The binder covers a surface of the ribosome maturation factor RimM where strands and their adjoining loops present leucines, isoleucines, valines and prolines, with charged side chains scattered around them. It is a 72-residue minibinder that meets this surface mainly through its third and fourth helices.

The target sequence is: MTKWFNVGKIVNTHGVKGEIRVVSRTDFPEERYKVGNTLYISNEKGGEPFPVKITSHRQHKTFDLLTFEGYGNVNEVEQFKGSLLKVPEDQLGELAEGEYYYHEIIGCNVVTEEGEALGTIKEVLSPGANDVWVIKRPKGQDLLIPYIDDVVLQVNIENKLVTIHVMEGLL

The starting binder is: SEMAEFLESDEFDRRAEGKFPLSRALIGYLKDDMQHSLRRLADPDIDPDLREESEENLAIATAALERILDRQ

Predicted complex (target, then binder):
Amino acid sequence: MTKWFNVGKIVNTHGVKGEIRVVSRTDFPEERYKVGNTLYISNEKGGEPFPVKITSHRQHKTFDLLTFEGYGNVNEVEQFKGSLLKVPEDQLGELAEGEYYYHEIIGCNVVTEEGEALGTIKEVLSPGANDVWVIKRPKGQDLLIPYIDDVVLQVNIENKLVTIHVMEGLL
Amino acid sequence: SEMAEFLESDEFDRRAEGKFPLSRALIGYLKDDMQHSLRRLADPDIDPDLREESEENLAIATAALERILDRQ
Repeated sequence: MTKWFNVGKIVNTHGVKGEIRVVSRTDFPEERYKVGNTLYISNEKGGEPFPVKITSHRQHKTFDLLTFEGYGNVNEVEQFKGSLLKVPEDQLGELAEGEYYYHEIIGCNVVTEEGEALGTIKEVLSPGANDVWVIKRPKGQDLLIPYIDDVVLQVNIENKLVTIHVMEGLL
Repeated sequence: SEMAEFLESDEFDRRAEGKFPLSRALIGYLKDDMQHSLRRLADPDIDPDLREESEENLAIATAALERILDRQ
């Protein structure tokens, strides 16, 4: 079964020549949006991801603007508004180590460097630049941590184990 | 806005300083995210699609911040 990774959301068309406005969901837009790459359009309501090949990429204000081979005017791309742009796992390359699909992270057990079990990840929030992982503890309130290298030391999806660095001072 | 004023207030600073170091770091990132969204939303000429995305991001960050600062 193919694992899919979200690399952006098509939020609108741009102009009349088939450019679309994308809000990036990847830390590597120059790699993911490289001309010649194939991305997959996924409707939130279902259906198989549909392949499109990038023919141009440029930044415009806070958006990435893309065009796709075979889609040269606004009428042909208007249908894509609201869709996600995805890539299969094998397209991610070596730098994909820090990118995880939400369903892979949810349910992982969380431990400290010292081996103390903290709970399980129940939710991933995307409030801006850094994702926030919400940990359900057996007792007490949920623990929220930032997904950054200084905090999240190791993610082992196969063993469903996440190791975090806890600064001096208790949680 | 009222949220923008709160994020720069002494009250916010005191509540953040009372948290463990991990929580203080996350509070800092959430504050930055919120301020970024608020700056975008203060632009009267903001693109409607960017406004909607910024409002969503702000709501997520605000809810996360409230969970940390003053839960339950």

All structures and outcomes here are computed predictions, untested by experiment. Each mutant is made from the best design so far, the incumbent, and judged against it. Substituted positions always belong to the binder.

We begin in helix 4 with I to V at position 68 and R to N at position 71, where the old side chains rest on target L144 and Q141 respectively. Does this mutant bind more tightly or more loosely than the start? More loosely, the prediction says. No reliable pose emerges, so the contacts cannot tell us why.

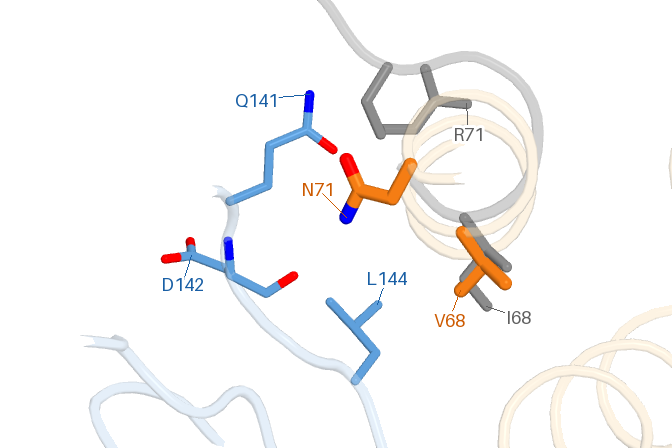
I68V and R71N laid onto the earlier pose near target Q141, D142 and L144, with old side chains gray, new ones orange and target residues blue. Here and below, any dashes link polar atoms that lie close in one sampled model; the text goes by what most predictions agree on, which may be fewer bonds.

Would R to N at position 71 alone, beside target Q141, be a gain or a loss? A predicted gain, and this mutant becomes the incumbent. N71 hydrogen-bonds to Q141, which may outweigh a lost salt bridge between binder R67 and target E123. By comparison, valine at position 68 appears costly in this background.

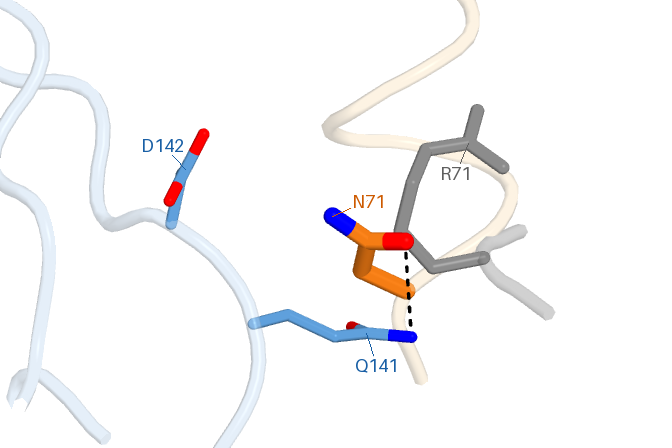
R71N beside target Q141 and D142.

Binder P21, in helix 3, lies against target E168, while binder D47, in a loop, forms a salt bridge with target R21. Is P to N at position 21, with D to W at position 47, an improvement? No, a large regression in modelled binding, with no dependable pose. Losing proline's rigidity could matter, but the two effects cannot be separated.

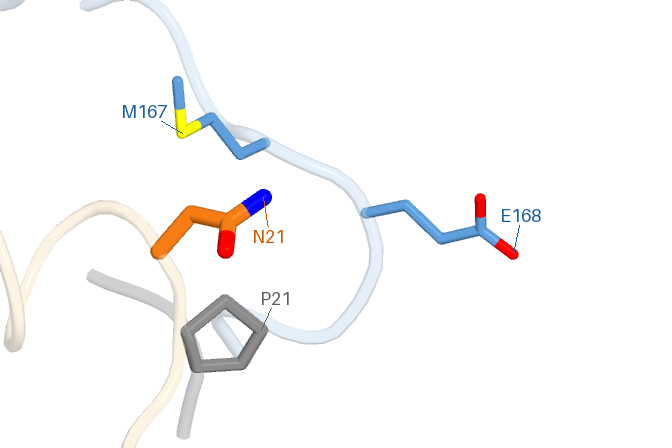
P21N near target M167 and E168.

In helix 3, L30 touches target P127, and D33 meets target P127 and G128 while hydrogen-bonding to the backbone of A129. Does L to I at position 30, with D to S at position 33, favor or disfavor binding? It strongly disfavors predicted binding, and the binder's placement becomes uncertain. Serine may fall short of that backbone, or isoleucine's branching may fit poorly.

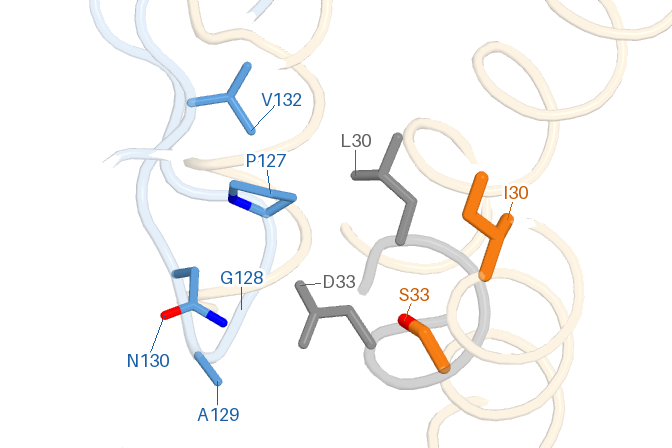
L30I and D33S laid onto the earlier pose by target P127, G128 and A129.

Now take R to T at position 40, E to Y at position 53 and N to Y at position 57. Binder R40 grazes target T62, E53 grazes target V23, T62 and F63, and N57 sits against target P127. Is binding better or worse? Far worse, as computed, with no trustworthy pose. Two bulky rings on helix 4 might crowd the interface, though no single substitution can be blamed.

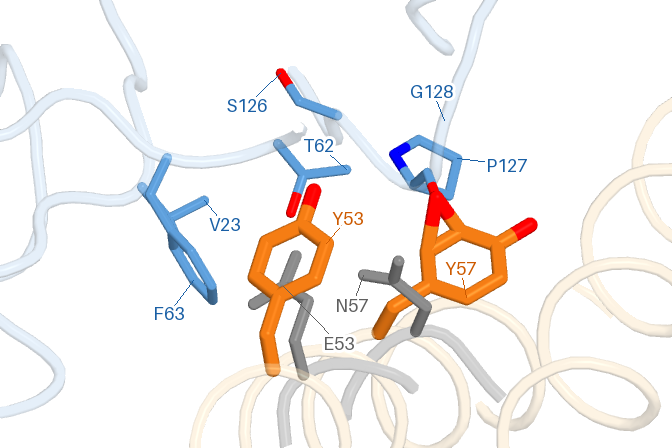
E53Y and N57Y with target V23, T62, F63 and P127.

Binder R67, in helix 4, forms a salt bridge with target D142 but lies near the like charge of target K122. Does R to H at position 67 make binding tighter or looser? Much looser, according to the prediction, which settles on no clear pose. Shorter and mostly neutral, histidine probably cannot replace the salt bridge.

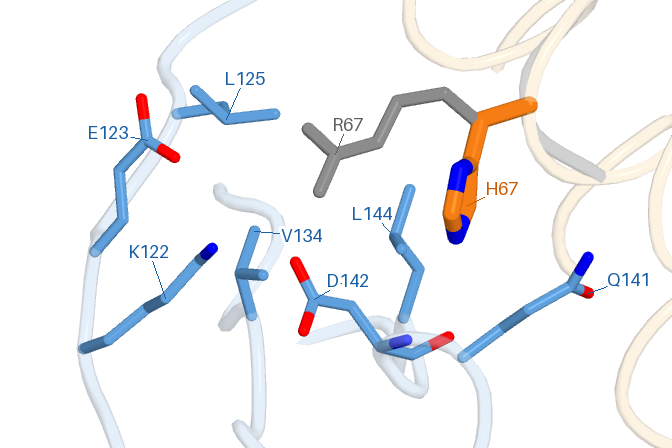
R67H laid onto the earlier pose among target K122, E123, D142 and L144.

Would E to Y at position 53 be a gain or a loss by itself, given that the glutamate only brushes target V23, T62 and F63? A computed loss. The tyrosine lies against target K9 and V23, and elsewhere binder L50, I60 and R67 pick up contacts with target T62, S126 and E123 respectively. These added contacts do not explain the result.

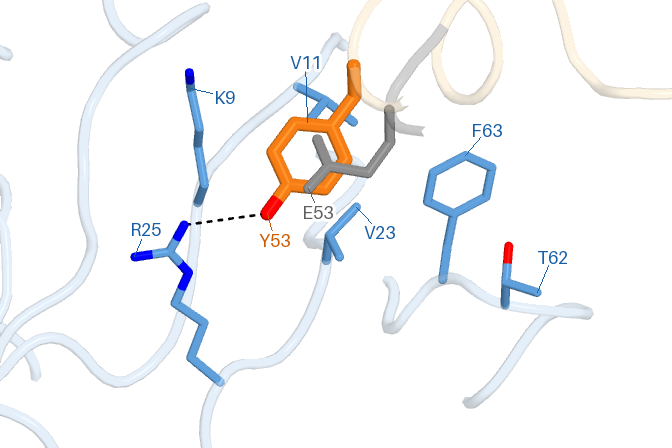
E53Y near target K9, V23, T62 and F63.

Does R to Y at position 67, replacing the partner of target D142 and neighbor of target K122, improve binding? No, a large regression is predicted, and the pose is unresolved. Since histidine and tyrosine both fare badly, arginine's reach and positive charge seem to matter more than any repulsion from the lysine.

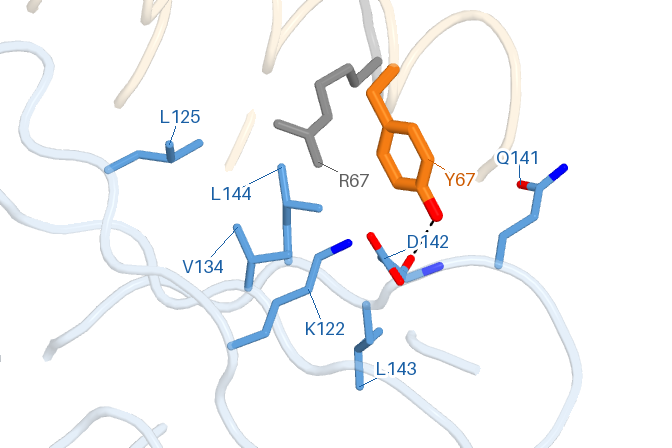
R67Y among target K122, D142 and L144.

Binder A64, in helix 4, makes only light contact with target L125 and L144. Does A to E at position 64 favor or disfavor binding? It heavily disfavors modelled binding, leaving no credible pose. A larger, charged side chain is probably hard to accommodate against two leucines, which offer nothing to replace the water it sheds.

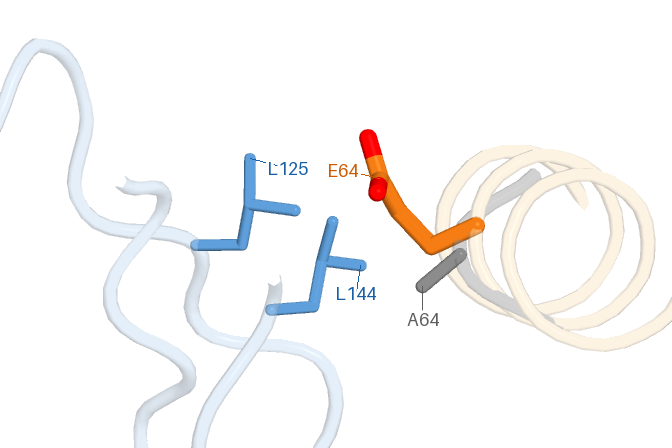
A64E laid onto the earlier pose beside target L125 and L144.

Back in helix 3, A25 has no steady partner and Y29 rests on target P146 and I148. Does A to R at position 25, with Y to M at position 29, leave binding better or worse? Better, by prediction, and both substitutions enter the incumbent. R25 lies along target I148 and forms a salt bridge with D150, while M29 keeps the tyrosine's partners and adds target N130. The charge pair and methionine's flexibility could each help.

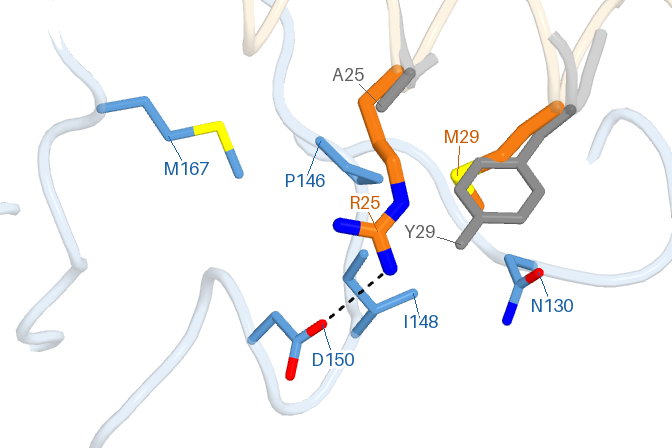
A25R and Y29M with target N130, P146, I148 and D150.

Consider P to E at position 21, R to I at position 25 and P to E at position 44. Binder P21 touches target M167 and E168, R25 engages target I148 and D150, and P44, in a loop, has no lasting contact. Does this mutant bind more tightly or more loosely? It is expected to bind more loosely. E21 and I25 each touch only target M167, and E44 stays free. The lost salt bridge is a plausible cause, as is added negative charge near an acidic patch.

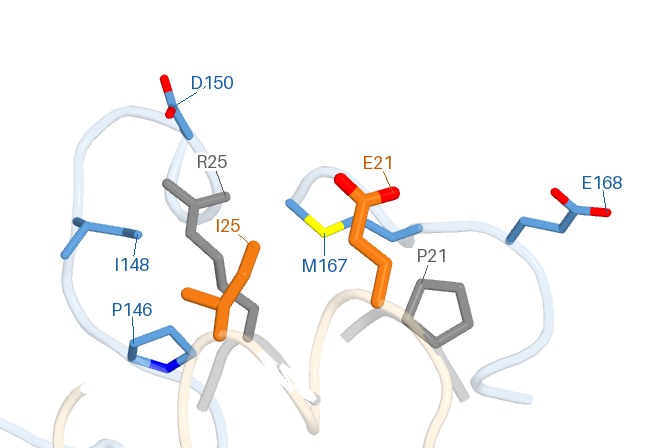
P21E and R25I near target I148, D150, M167 and E168.

Binder L26 nestles among target V132, L144, I145 and P146, while E53 skims target V23 and I60 meets target P127. Would L to F at position 26, E to W at position 53 and I to L at position 60 together be a gain or a loss? A large predicted loss, without a reliable pose. The leucine's niche may be too snug for a ring, although the other substitutions could contribute.

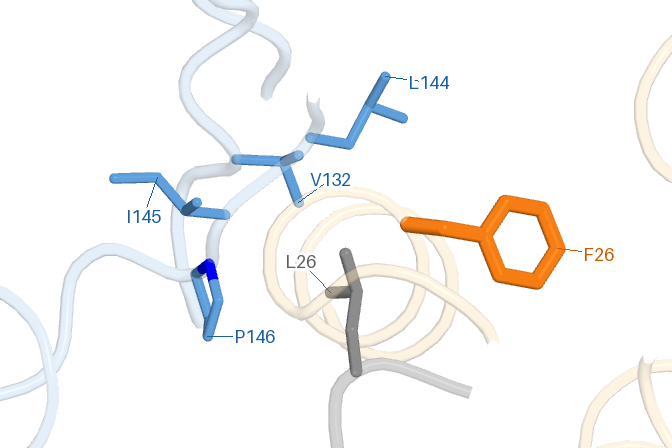
L26F laid onto the earlier pose among target V132, L144, I145 and P146.

Binder L22 contacts target P146, V151, M167 and L170, D33 holds the target loop from P127 to A129, and I60 leans on target P127. Is it an improvement to combine L to F at position 22, D to Y at position 33 and I to W at position 60? No, computed binding falls sharply, and no convincing pose remains. Three larger aromatics may overfill the interface, and the aspartate's hydrogen bond is presumably sacrificed.

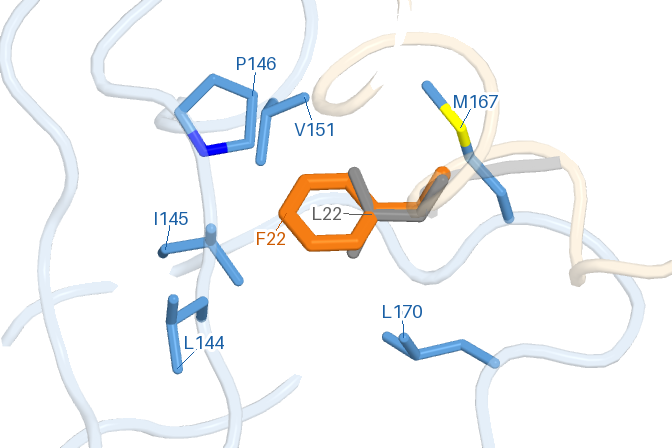
L22F laid onto the earlier pose among target P146, V151, M167 and L170.

Binder F20, in a loop, lies against target G169. Does F to S at position 20 favor or disfavor binding? Neither: predicted binding is about the same, and the incumbent stays. Serine still touches G169, suggesting that the ring adds little.

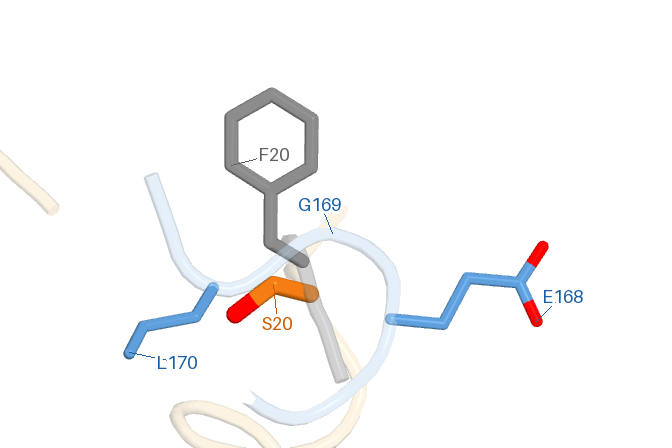
F20S beside target E168, G169 and L170.

Binder F20 meets target G169, R25 meets target I148 and D150, and I60 meets target P127. Is binding better or worse with F to N at position 20, R to N at position 25 and I to F at position 60? Far worse, as modelled. N20 touches target G169 and L170, and F60 spreads over target L125, S126 and P127, but N25 finds no steady partner. The missing salt bridge may be responsible, perhaps along with the bulk at position 60.

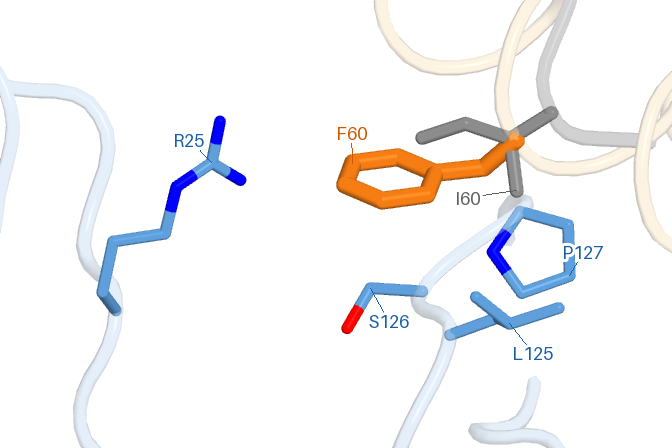
I60F against target L125, S126 and P127.

Take D to W at position 47, I to V at position 60 and I to V at position 68. The aspartate pairs with target R21, and the isoleucines touch target P127 and L144 respectively. Does this mutant bind more tightly or more loosely? More tightly, in the prediction, and it becomes the incumbent. W47 lies against target R21 and both valines keep their partners, though binder L26 loses touch with target I145. The contacts single out no cause. W47 and V68 each appear in an earlier losing mutant, so their effects may depend on the surrounding sequence.

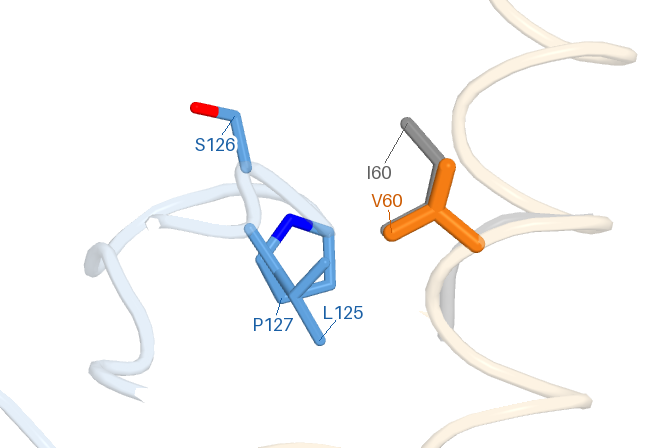
I60V against target L125, S126 and P127.

Would R to A at position 25, where the arginine engages target I148 and D150, be a gain or a loss? A large loss in computed binding. Alanine makes no steady contact, the pose shifts, and binder P21 and W47 part from target M167 and R21. This lone substitution isolates the arginine, whose charged tip and long nonpolar stem appear to anchor the binder.

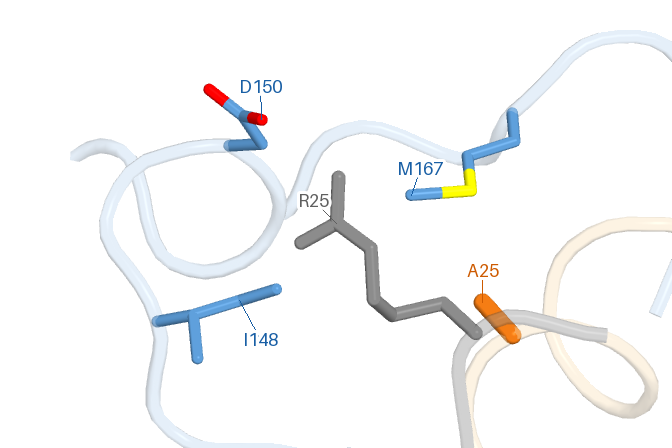
R25A near target I148, D150 and M167.

Does W to S at position 47, removing the ring that rests on target R21, improve binding? No, predicted binding is neither better nor worse, so the incumbent stands. Serine has no steady partner, while binder F20 and P21 gain contacts with target L171 and E168, and binder R67 nears the like charge of target K122. The tryptophan seems dispensable.

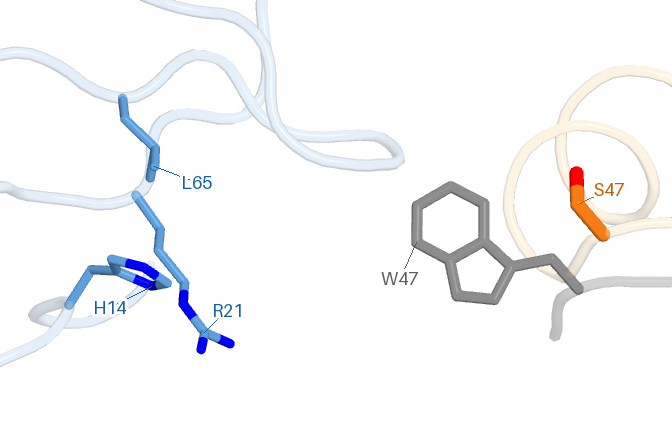
W47S near target H14, R21 and L65.

The best design overall therefore carries R25, M29, W47, V60, V68 and N71. It is predicted to bind far better than the start, with a confidently modelled interface.

Its sequence is: SEMAEFLESDEFDRRAEGKFPLSRRLIGMLKDDMQHSLRRLADPDIWPDLREESEENLAVATAALERVLDNQ

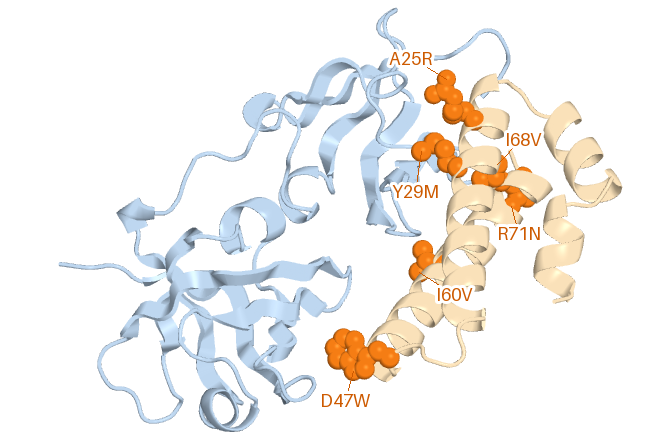
The final complex, with the target pale blue, the binder pale orange and side chains that differ from the start as orange spheres.

Against this target, the predictions favor a nonpolar face on helix 3, with binder L22, L26 and M29 gathered around target P146 and binder L30 on target P127. Polar anchors flank it: an arginine at position 25 for target I148 and D150, the best supported preference, and an aspartate at position 33 for the backbone of target A129. The evidence for positions 22, 26, 29, 30 and 33, as for the proline at 21, comes only from combined substitutions.

On helix 4, they favor a modest aliphatic side chain at position 60, a small uncharged one at 64, an arginine at 67 for target D142 and an asparagine at 71 beside target Q141. Loop positions 20 and 47 tolerate serine. The predictions argue against removing either arginine, placing a charge against target L125 and L144, putting tyrosine at position 53, or loading the interface with several aromatics at once.